The target is a bacterial type II toxin-antitoxin system RelE/ParE family toxin.

Target sequence: MREDEKELEWLGNTLKFWQSVPSHARGEGGYQLQRVQLGFDPKNWKPMPQIGLGVAEIRIWDESKRTFRIIYTARFANKIYVLHAFEKKSQSTPKQDIDLAKKRFRELEGLNK

Starting nanobody, numbered sequentially along the chain: QVQLVESGGGVVQAGGSLRLSCAASGSSPRILLMAWYRQAPGNVRRLVAAIAARRGRTNYEDSVRGRFTISRDNAENTVSLQMNSLKPEDTAIYYCNVLMRGEGSGDGYASWGQGTQVTVSS

Here is the predicted structure of the unmutated complex.
């Protein structure tokens, strides 16, 4: 059982995007990722099997009811990978965000085989 | 079950300081992550600061960064929040939150304190 935080790696421009979100959402998302780094599920999440086994989405609400998503995977032994992060502006997740996360996950699977 | 007791709230003038404490007591699983949240009237409960138990990595909401310091005393199972340069907008009920490893396979759970009022007068 892991007592220390796993290393966190942000793929692509995901960290830059995340640094630009409102402060409440940024703080809460950081805390939820810290929970994941310690081996726990985040508070508000769902699995994303359409992207891949072991992929999940963290759901973050801002004070103004804007919502943000962090798509991540903890399937690999030494790191948590953030595959994508975005603001959700509609009820459904845009296909382009799903497809980008899929692409990045497949690349990780190839590198970690 | 762990019981969380918050203390240190009160009324303070703008520019002043307060130190909040949260003591975890009882026979409990290992605490891994500790946090303070606050809730102003009419608003949702929002993260203020968090600290990892082992490595002490901290996370702060931007509006308190540089003014508030979260710290942990592992020997006492206590988390503290030092609040300096207090502003009227810091007025809220402050809640302690801990994430603990349960006895279940891979499960964790969160526990909350009762809340302590902080009021900053101008």
């Amino acid at each position: 059982m892991r007592e220390d935080e796993k290393e966190l790696e942000w793929l692509g421009n995901t960290l830059k995007f995340w640094q630009s979100v409102p402060s409440h959402a940024r703080g809460e998302g950081g805390y939820q990722l810290q929970r994941v780094q310690l081996g726990f599920d985040p508070k508000n999440w769902k699995p994303m099997p359409q992207i891949g086994l072991g992929v999940a989405e963290i759901r973050i609400w801002d004070e103004s009811k804007r919502t943000f998503r962090i798509i991540y995977t903890a399937r690999f032994a030494n790191k948590i990978y953030v595959l994508h992060a975005f603001e959700k502006k509609s009820q459904s997740t845009p296909k382009q965000d799903i497809d980008l996360a899929k692409k990045r996950f497949r690349e990780l699977e190839g590198l970690n085989k | 079950q762990v019981q969380l007791v918050e203390s240190g709230g009160g009324v303070v003038q703008a520019g002043g300081s307060l130190r909040l404490s949260c003591a975890a007591s009882g026979s409990s699983p290992r605490i891994l992550l500790m946090a303070w949240y606050r809730q102003a009237p009419g608003n949702v409960r929002r993260l203020v600061a968090a600290i990892a138990a082992r490595r002490g990595r901290t996370n702060y909401e931007d509006s308190v960064r540089g003014r508030f310091t979260i710290s942990r005393d592992n020997a006492e199972n206590t988390v503290s929040l030092q609040m300096n340069s207090l502003k009227p907008e810091d007025t809220a009920i402050y809640y302690c939150n801990v994430l603990m490893r349960g006895e279940g396979s891979g499960d964790g759970y969160a526990s909350w304190g009762q809340g302590t009022q902080v009021t900053v007068s101008s």

All structures, and all judgments of whether a change strengthened, weakened or preserved binding, came from computation rather than measurement.

The first design made two replacements in the nanobody, Arg30→Glu in CDR1 and Gly108→Asp in CDR3. Arg30 had formed a salt bridge with the target's Glu3, while Gly108 grazed its Phe40. The calculation disfavored the pair, and the starting sequence remained the working design. No reliable pose emerged, but a carboxylate facing Glu3 may have turned attraction into repulsion.

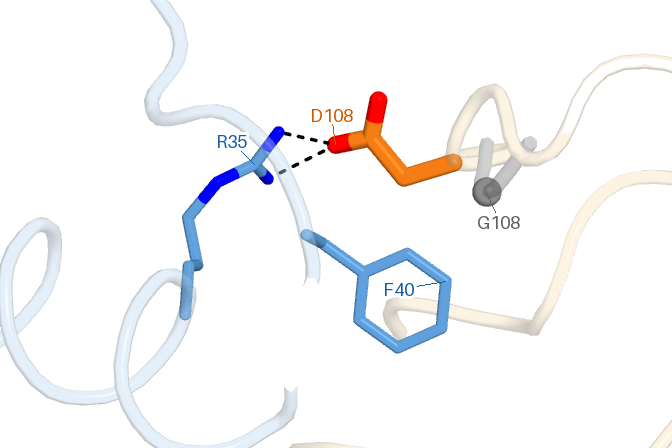
Gly108→Asp near target Arg35 and Phe40, with the old side chain gray, the new one orange and target residues blue. Dashes in these pictures mark polar contacts in a single prediction; a bond that most other predictions lack is treated as absent in the text.

Leu32→Val, Arg57→Glu, Asn59→Tyr and Met100→Val came next. Leu32 had rested against the target's Phe40, which Met100 only brushed. In CDR2, Arg57 had paired with target Glu5 and contacted Gln34 and Gln37, and Asn59 had hydrogen-bonded to the backbone of target Gly27. A loss was predicted, and the set was dropped. The binding geometry was uncertain, though charge reversal beside Glu5 was a plausible contributor.

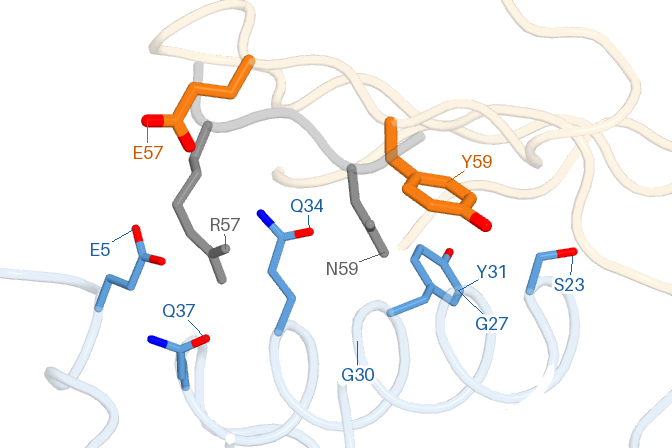
Asn59→Tyr and Arg57→Glu with target Glu5, Gly27, Gln34 and Gln37.

Ala110→Glu altered a CDR3 residue with no lasting target contact. It was predicted to be advantageous and entered the working design. The glutamate formed salt bridges with the target's Arg35 and Lys43, apparently supplying a basic patch with a partner that alanine could not provide.

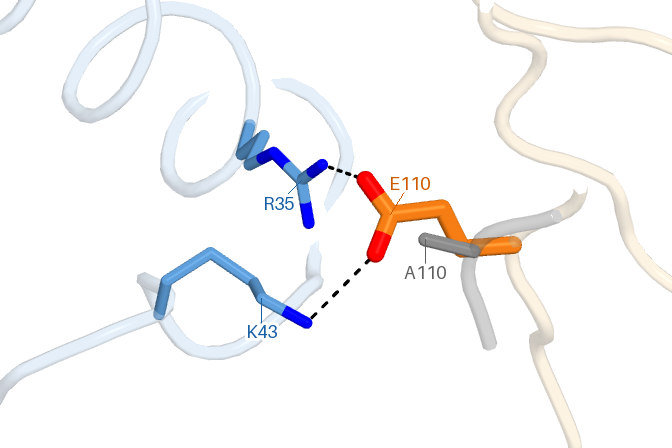
Ala110→Glu with target Arg35 and Lys43.

Ile51→Gln, Ala52→Gly and Ala53→Val in CDR2 were combined with Gly108→Tyr. Ile51 and Ala53 had made no persistent contact, Ala52 had skimmed target Glu5 and Gln34, and Gly108 had grazed Phe40. The calculation favored the combination, and all four were carried forward. Tyr108 lay against the target's Phe40, Gln51 and Gly52 brushed its Gln34, and the nanobody's Arg55 now packed against target Glu5 and hydrogen-bonded to its backbone. Aromatic packing or a resettled CDR2 could have been responsible.

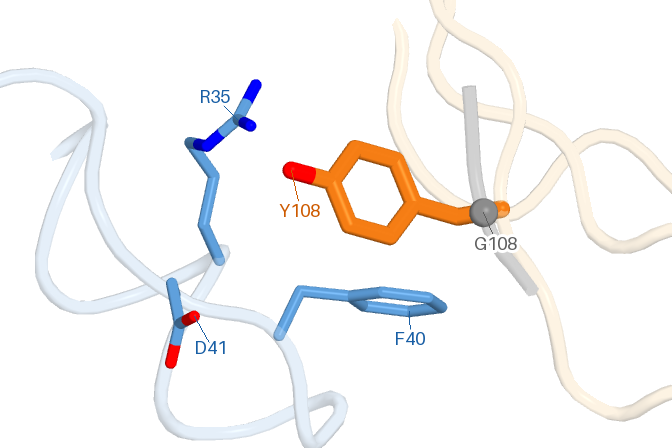
Gly108→Tyr with target Arg35, Phe40 and Asp41.

The next design paired Gly102→Arg, at a CDR3 position without steady contact, with Tyr108→Gly, which removed the ring lying on target Phe40. The result was a predicted gain, and both were retained. Arg102 found no regular partner and Gly108 only grazed Phe40, although the nanobody's Asp62 acquired a hydrogen bond to target Ser23. Contacts at the replaced positions did not explain the gain, but the tyrosine was evidently dispensable.

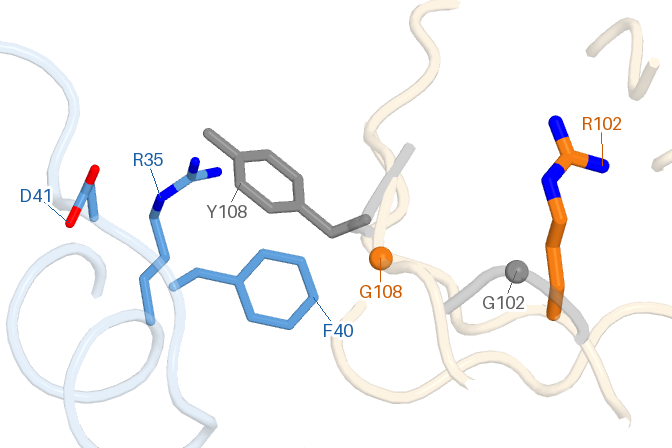
Tyr108→Gly and Gly102→Arg with target Arg35, Phe40 and Asp41.

Leu33→Asp, Asn59→Arg, Gly106→Phe and Gly108→Ala were then tried. Leu33, in CDR1, had nestled among the target's helical residues Tyr31, Gln34, Arg35 and Leu38. Asn59 had bonded to target Gly27, Gly106 had no stable contact, and Gly108 lay lightly on Phe40. The set was predicted to be severely damaging and was discarded. No dependable pose was found; burying a charge in the leucine's largely nonpolar niche was one likely cost.

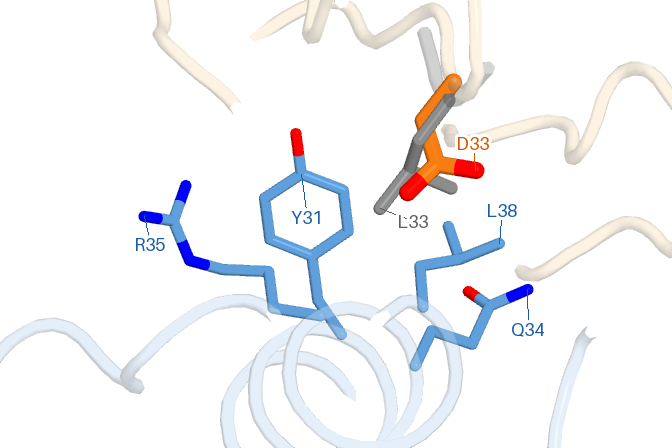
Leu33→Asp, laid onto the working design's pose, with target Tyr31, Gln34, Arg35 and Leu38.

Arg54→Ser shortened a CDR2 residue that by then hydrogen-bonded to the backbone of target Glu3. It was predicted to be tolerated, without advantage, so arginine stayed. Serine merely brushed target Glu5, suggesting that the bond to this possibly mobile loop contributed little.

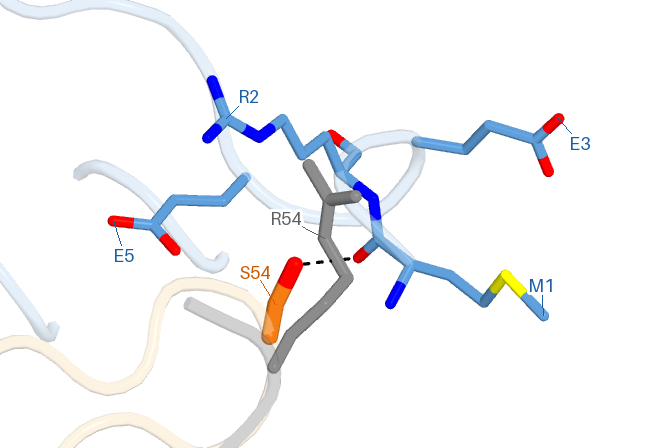
Arg54→Ser with target Glu3 and Glu5.

Leu99→Arg and Gly106→Leu both lay in CDR3, where Leu99 had packed against the target's Arg35 and Phe40 and Gly106 had no regular partner. The calculation strongly disfavored them, and neither was kept. The complex could not be modelled with confidence. Arginine would have put positive charge beside Arg35 in place of a hydrophobic contact, though lost flexibility at position 106 may also have mattered.

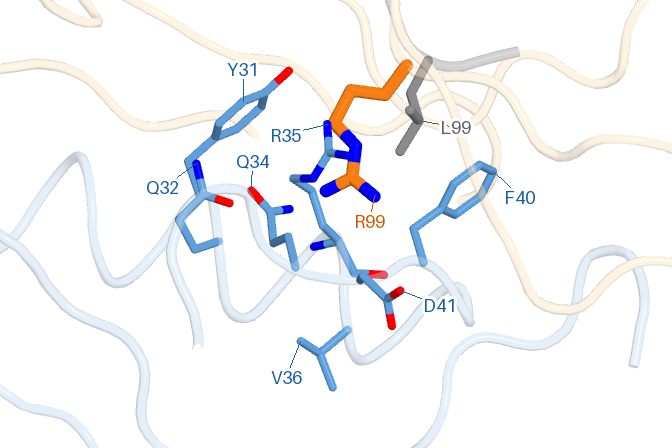
Leu99→Arg, superposed on the working design's pose, with target Arg35 and Phe40.

Leu33→Val trimmed the side chain lodged among target Tyr31, Gln34, Arg35 and Leu38, while Glu110→Ala removed the partner of Arg35 and Lys43. A large loss was predicted, leaving the working design unchanged. No convincing pose remained. Giving up the previously favored glutamate probably hurt, and valine may have been too short to fill the niche.

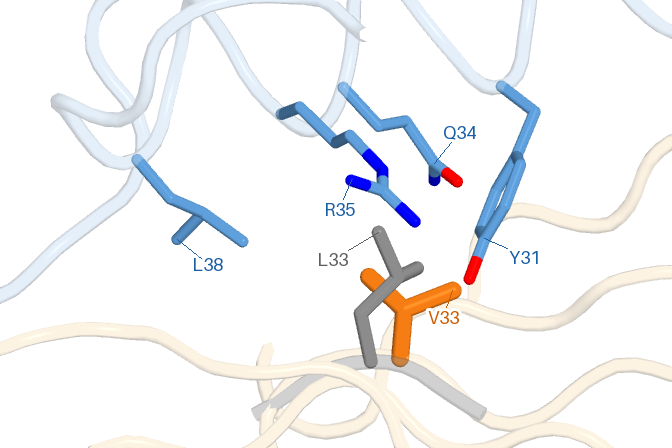
Leu33→Val with target Tyr31, Gln34, Arg35 and Leu38.

Gly52→Tyr put a large ring where glycine had just reached target Gln34. The replacement was disfavored by the calculation and set aside. Yet the tyrosine hydrogen-bonded to the target's Glu5 and packed against Glu5 and Leu38. These added contacts did not account for the loss; the ring's bulk may have strained CDR2.

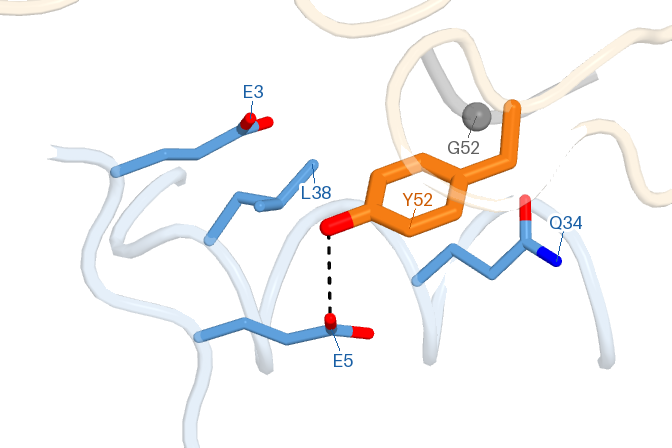
Gly52→Tyr with target Glu5, Gln34 and Leu38.

Gln51→Ile, Gly52→Ala and Arg102→Gly restored three starting residues, alongside Arg54→Ser. Gln51 and Arg102 had no steady contacts, Gly52 grazed target Gln34, and Arg54 bonded to the Glu3 backbone. This design was predicted to be highly damaging and was abandoned. Ser54 made no lasting contact, and elsewhere the nanobody's Leu33 lost its packing on target Arg35, and its Tyr37 lost hold of target Glu28. Since serine alone had been tolerated, the reversions were the likelier cause, perhaps acting through loop shape.

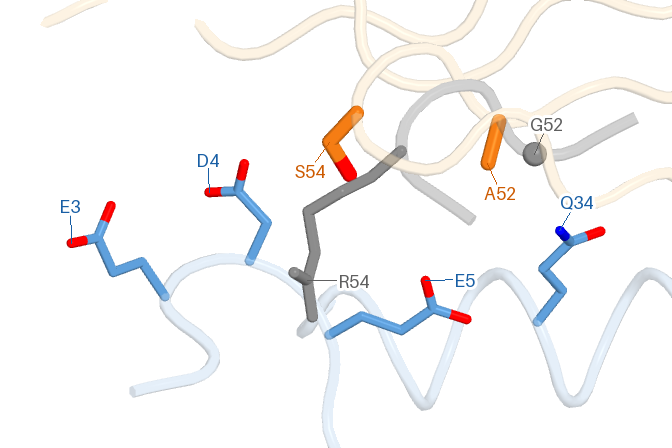
Arg54→Ser and Gly52→Ala with target Glu3, Glu5 and Gln34.

Another design combined Leu32→Phe, Ala35→Ile, Asn97→Asp and Gly108→Asp. Leu32 and, lightly, Gly108 had touched the target's Phe40, whereas Ala35 had packed against its Tyr31 and Asn97 had hydrogen-bonded to that residue. The outcome was a predicted loss, and none was adopted. Phe32 and Asp108 met Phe40 and Ile35 met Tyr31, but Asp97 lost the hydrogen bond. The nanobody's Tyr37 traded target Glu28 for Tyr31 and Lys43, and its Leu33 no longer packed on Arg35, suggesting a less suitable fit around the helix.

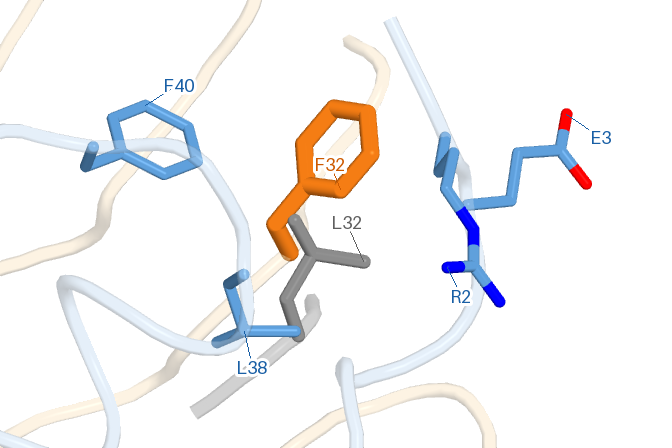
Leu32→Phe with target Leu38 and Phe40.

Arg54→Ser was next joined by Tyr109→Phe in CDR3. The arginine had bonded to the backbone of target Glu3, and the tyrosine had skimmed target Phe40. The calculation found the pair neutral, and the working design stood. Ser54 brushed Glu5 and Phe109 still skimmed Phe40, so the tyrosine's hydroxyl appeared unimportant.

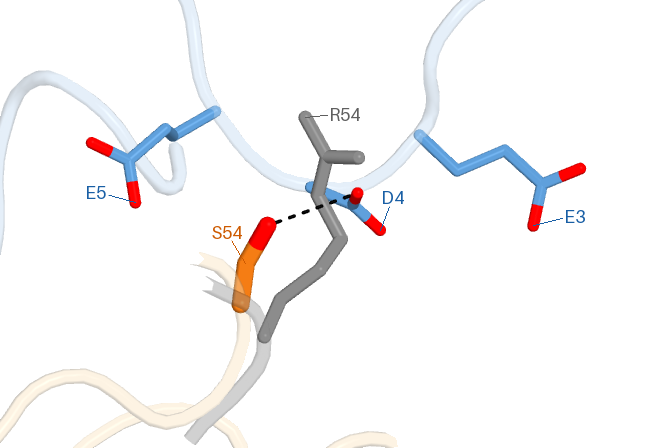
Arg54→Ser with target Glu3, Asp4 and Glu5.

Arg54→Tyr, Arg55→His, Arg101→Leu and Gly104→Gln followed. Arg54 had bonded to the target's Glu3 backbone, and Arg55 to its Glu5 backbone while forming salt bridges with Glu5 and Glu7. In CDR3, Arg101 had bonded to the backbone of target Leu38 and lain against Phe40; Gly104 had no steady contact. The calculation heavily disfavored the set, which was rejected. Tyr54 and His55 only grazed the acidic stretch, Leu101 just reached target Met1, and Gln104 found no partner. With Arg54 apparently expendable, losing Arg55 or Arg101 was the more probable cause.

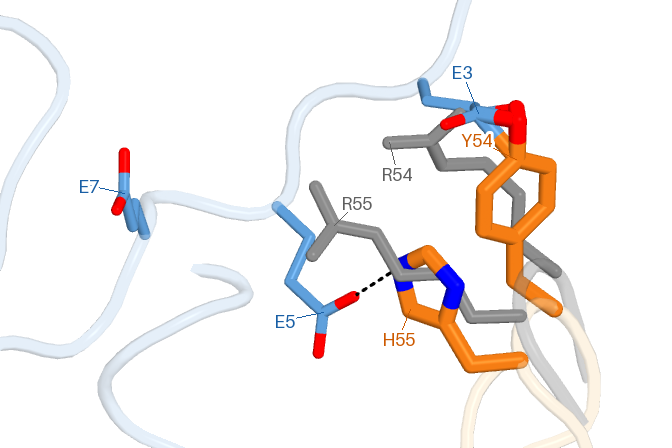
Arg54→Tyr and Arg55→His with target Glu3, Glu5 and Glu7.

Leu32→Asn, Leu33→Phe, Arg57→Lys and Leu99→Ser were made together. The three leucines had collectively covered the target's Tyr31, Gln34, Arg35, Leu38 and Phe40, while Arg57 by then only brushed Gln34 and Gln37. The predicted loss was large, and the replacements were dropped. No trustworthy pose was obtained. Small polar side chains probably served Phe40 poorly, and phenylalanine may have fitted the leucine's niche badly.

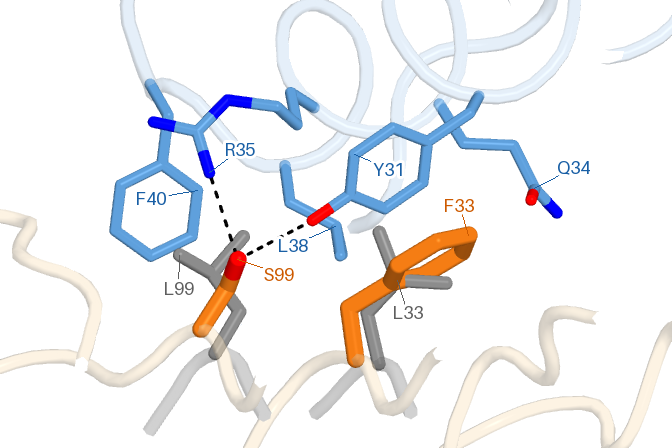
Leu33→Phe and Leu99→Ser with target Tyr31, Arg35, Leu38 and Phe40.

Gly106→Lys, at a position without a regular partner, accompanied Glu110→Pro, at the residue paired with target Arg35 and Lys43. The two were predicted to be damaging and were not retained. Lys106 grazed the target's Gly39 and Phe40, and Pro110 barely reached Arg35. The vanished salt bridges offered the simplest explanation, though both replacements could also have stiffened CDR3.

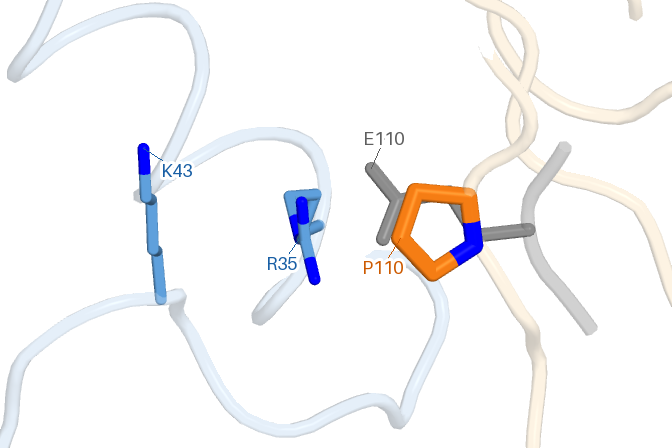
Glu110→Pro with target Arg35 and Lys43.

Asn59→Gly removed the side chain bonded to target Gly27, and Gly108→Pro altered the residue grazing target Phe40. The calculation disfavored the pair, so the working design stayed. Pro108 packed against Phe40, but Gly59 had no steady contact and the nanobody's Leu33 lost its packing on target Arg35. Either a gap at position 59 or a constrained CDR3 might have been responsible.

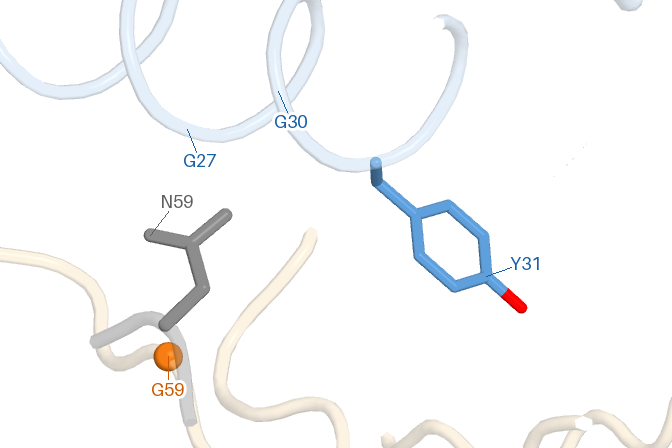
Asn59→Gly with target Gly27, Gly30 and Tyr31.

Asn59→Thr changed the same partner of target Gly27 on its own. It was predicted to be tolerated but brought no gain, and asparagine was kept. Threonine only brushed Gly27, implying that the hydrogen bond was not essential when a small polar side chain remained.

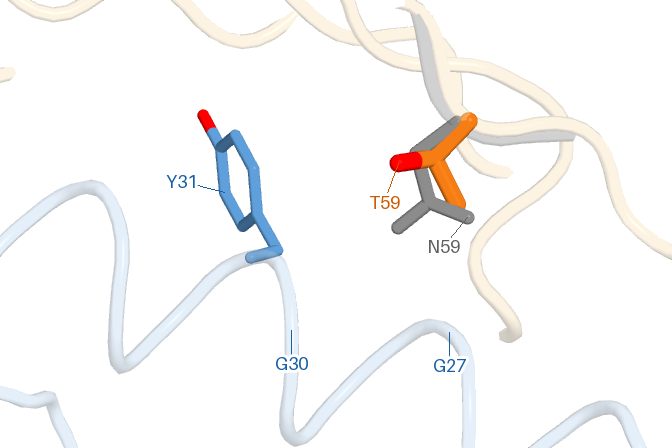
Asn59→Thr with target Gly27, Gly30 and Tyr31.

The best design overall carried Ile51→Gln, Ala52→Gly, Ala53→Val, Gly102→Arg and Ala110→Glu. The calculation favored it strongly over the start, with moderate confidence in the modelled interface.

Final sequence: QVQLVESGGGVVQAGGSLRLSCAASGSSPRILLMAWYRQAPGNVRRLVAAQGVRRGRTNYEDSVRGRFTISRDNAENTVSLQMNSLKPEDTAIYYCNVLMRREGSGDGYESWGQGTQVTVSS

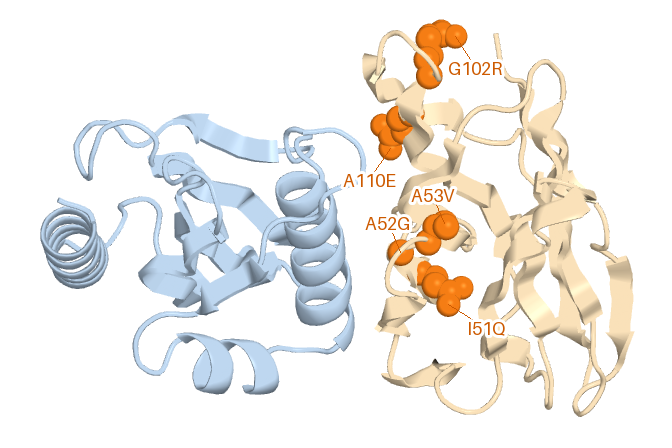
The whole final complex, with the target pale blue, the nanobody pale orange and side chains that differ from the start as orange spheres.

Against this target, the predictions favor a binder that covers the helical face from Tyr31 to Leu38, and the adjacent Phe40, with nonpolar side chains: leucines at nanobody positions 32, 33 and 99, supported by Ala35, Leu47 and Ala50 against Tyr31. Polar contacts surround that core, with the nanobody's Asn97 bonding to target Tyr31, Tyr37 to Glu28, Arg101 to the Leu38 backbone, and Glu61 and Asp62 to Ser23. They also favor matched charges, namely arginines at positions 30 and 55 facing the target's acidic Glu3, Glu5 and Glu7, and glutamate at 110 facing its Arg35 and Lys43. Only the glutamate's benefit was isolated; the other preferences rest on modelled contacts and grouped replacements.

Gln51, Gly52, Val53 and Arg102 belong to the favored combination despite making little contact, while Ser54, Thr59 and Phe109 are predicted to be tolerated. The calculations argue against charging or resizing the core leucines, placing like charges opposite one another, and putting a bulky ring at position 52, even when it adds contacts.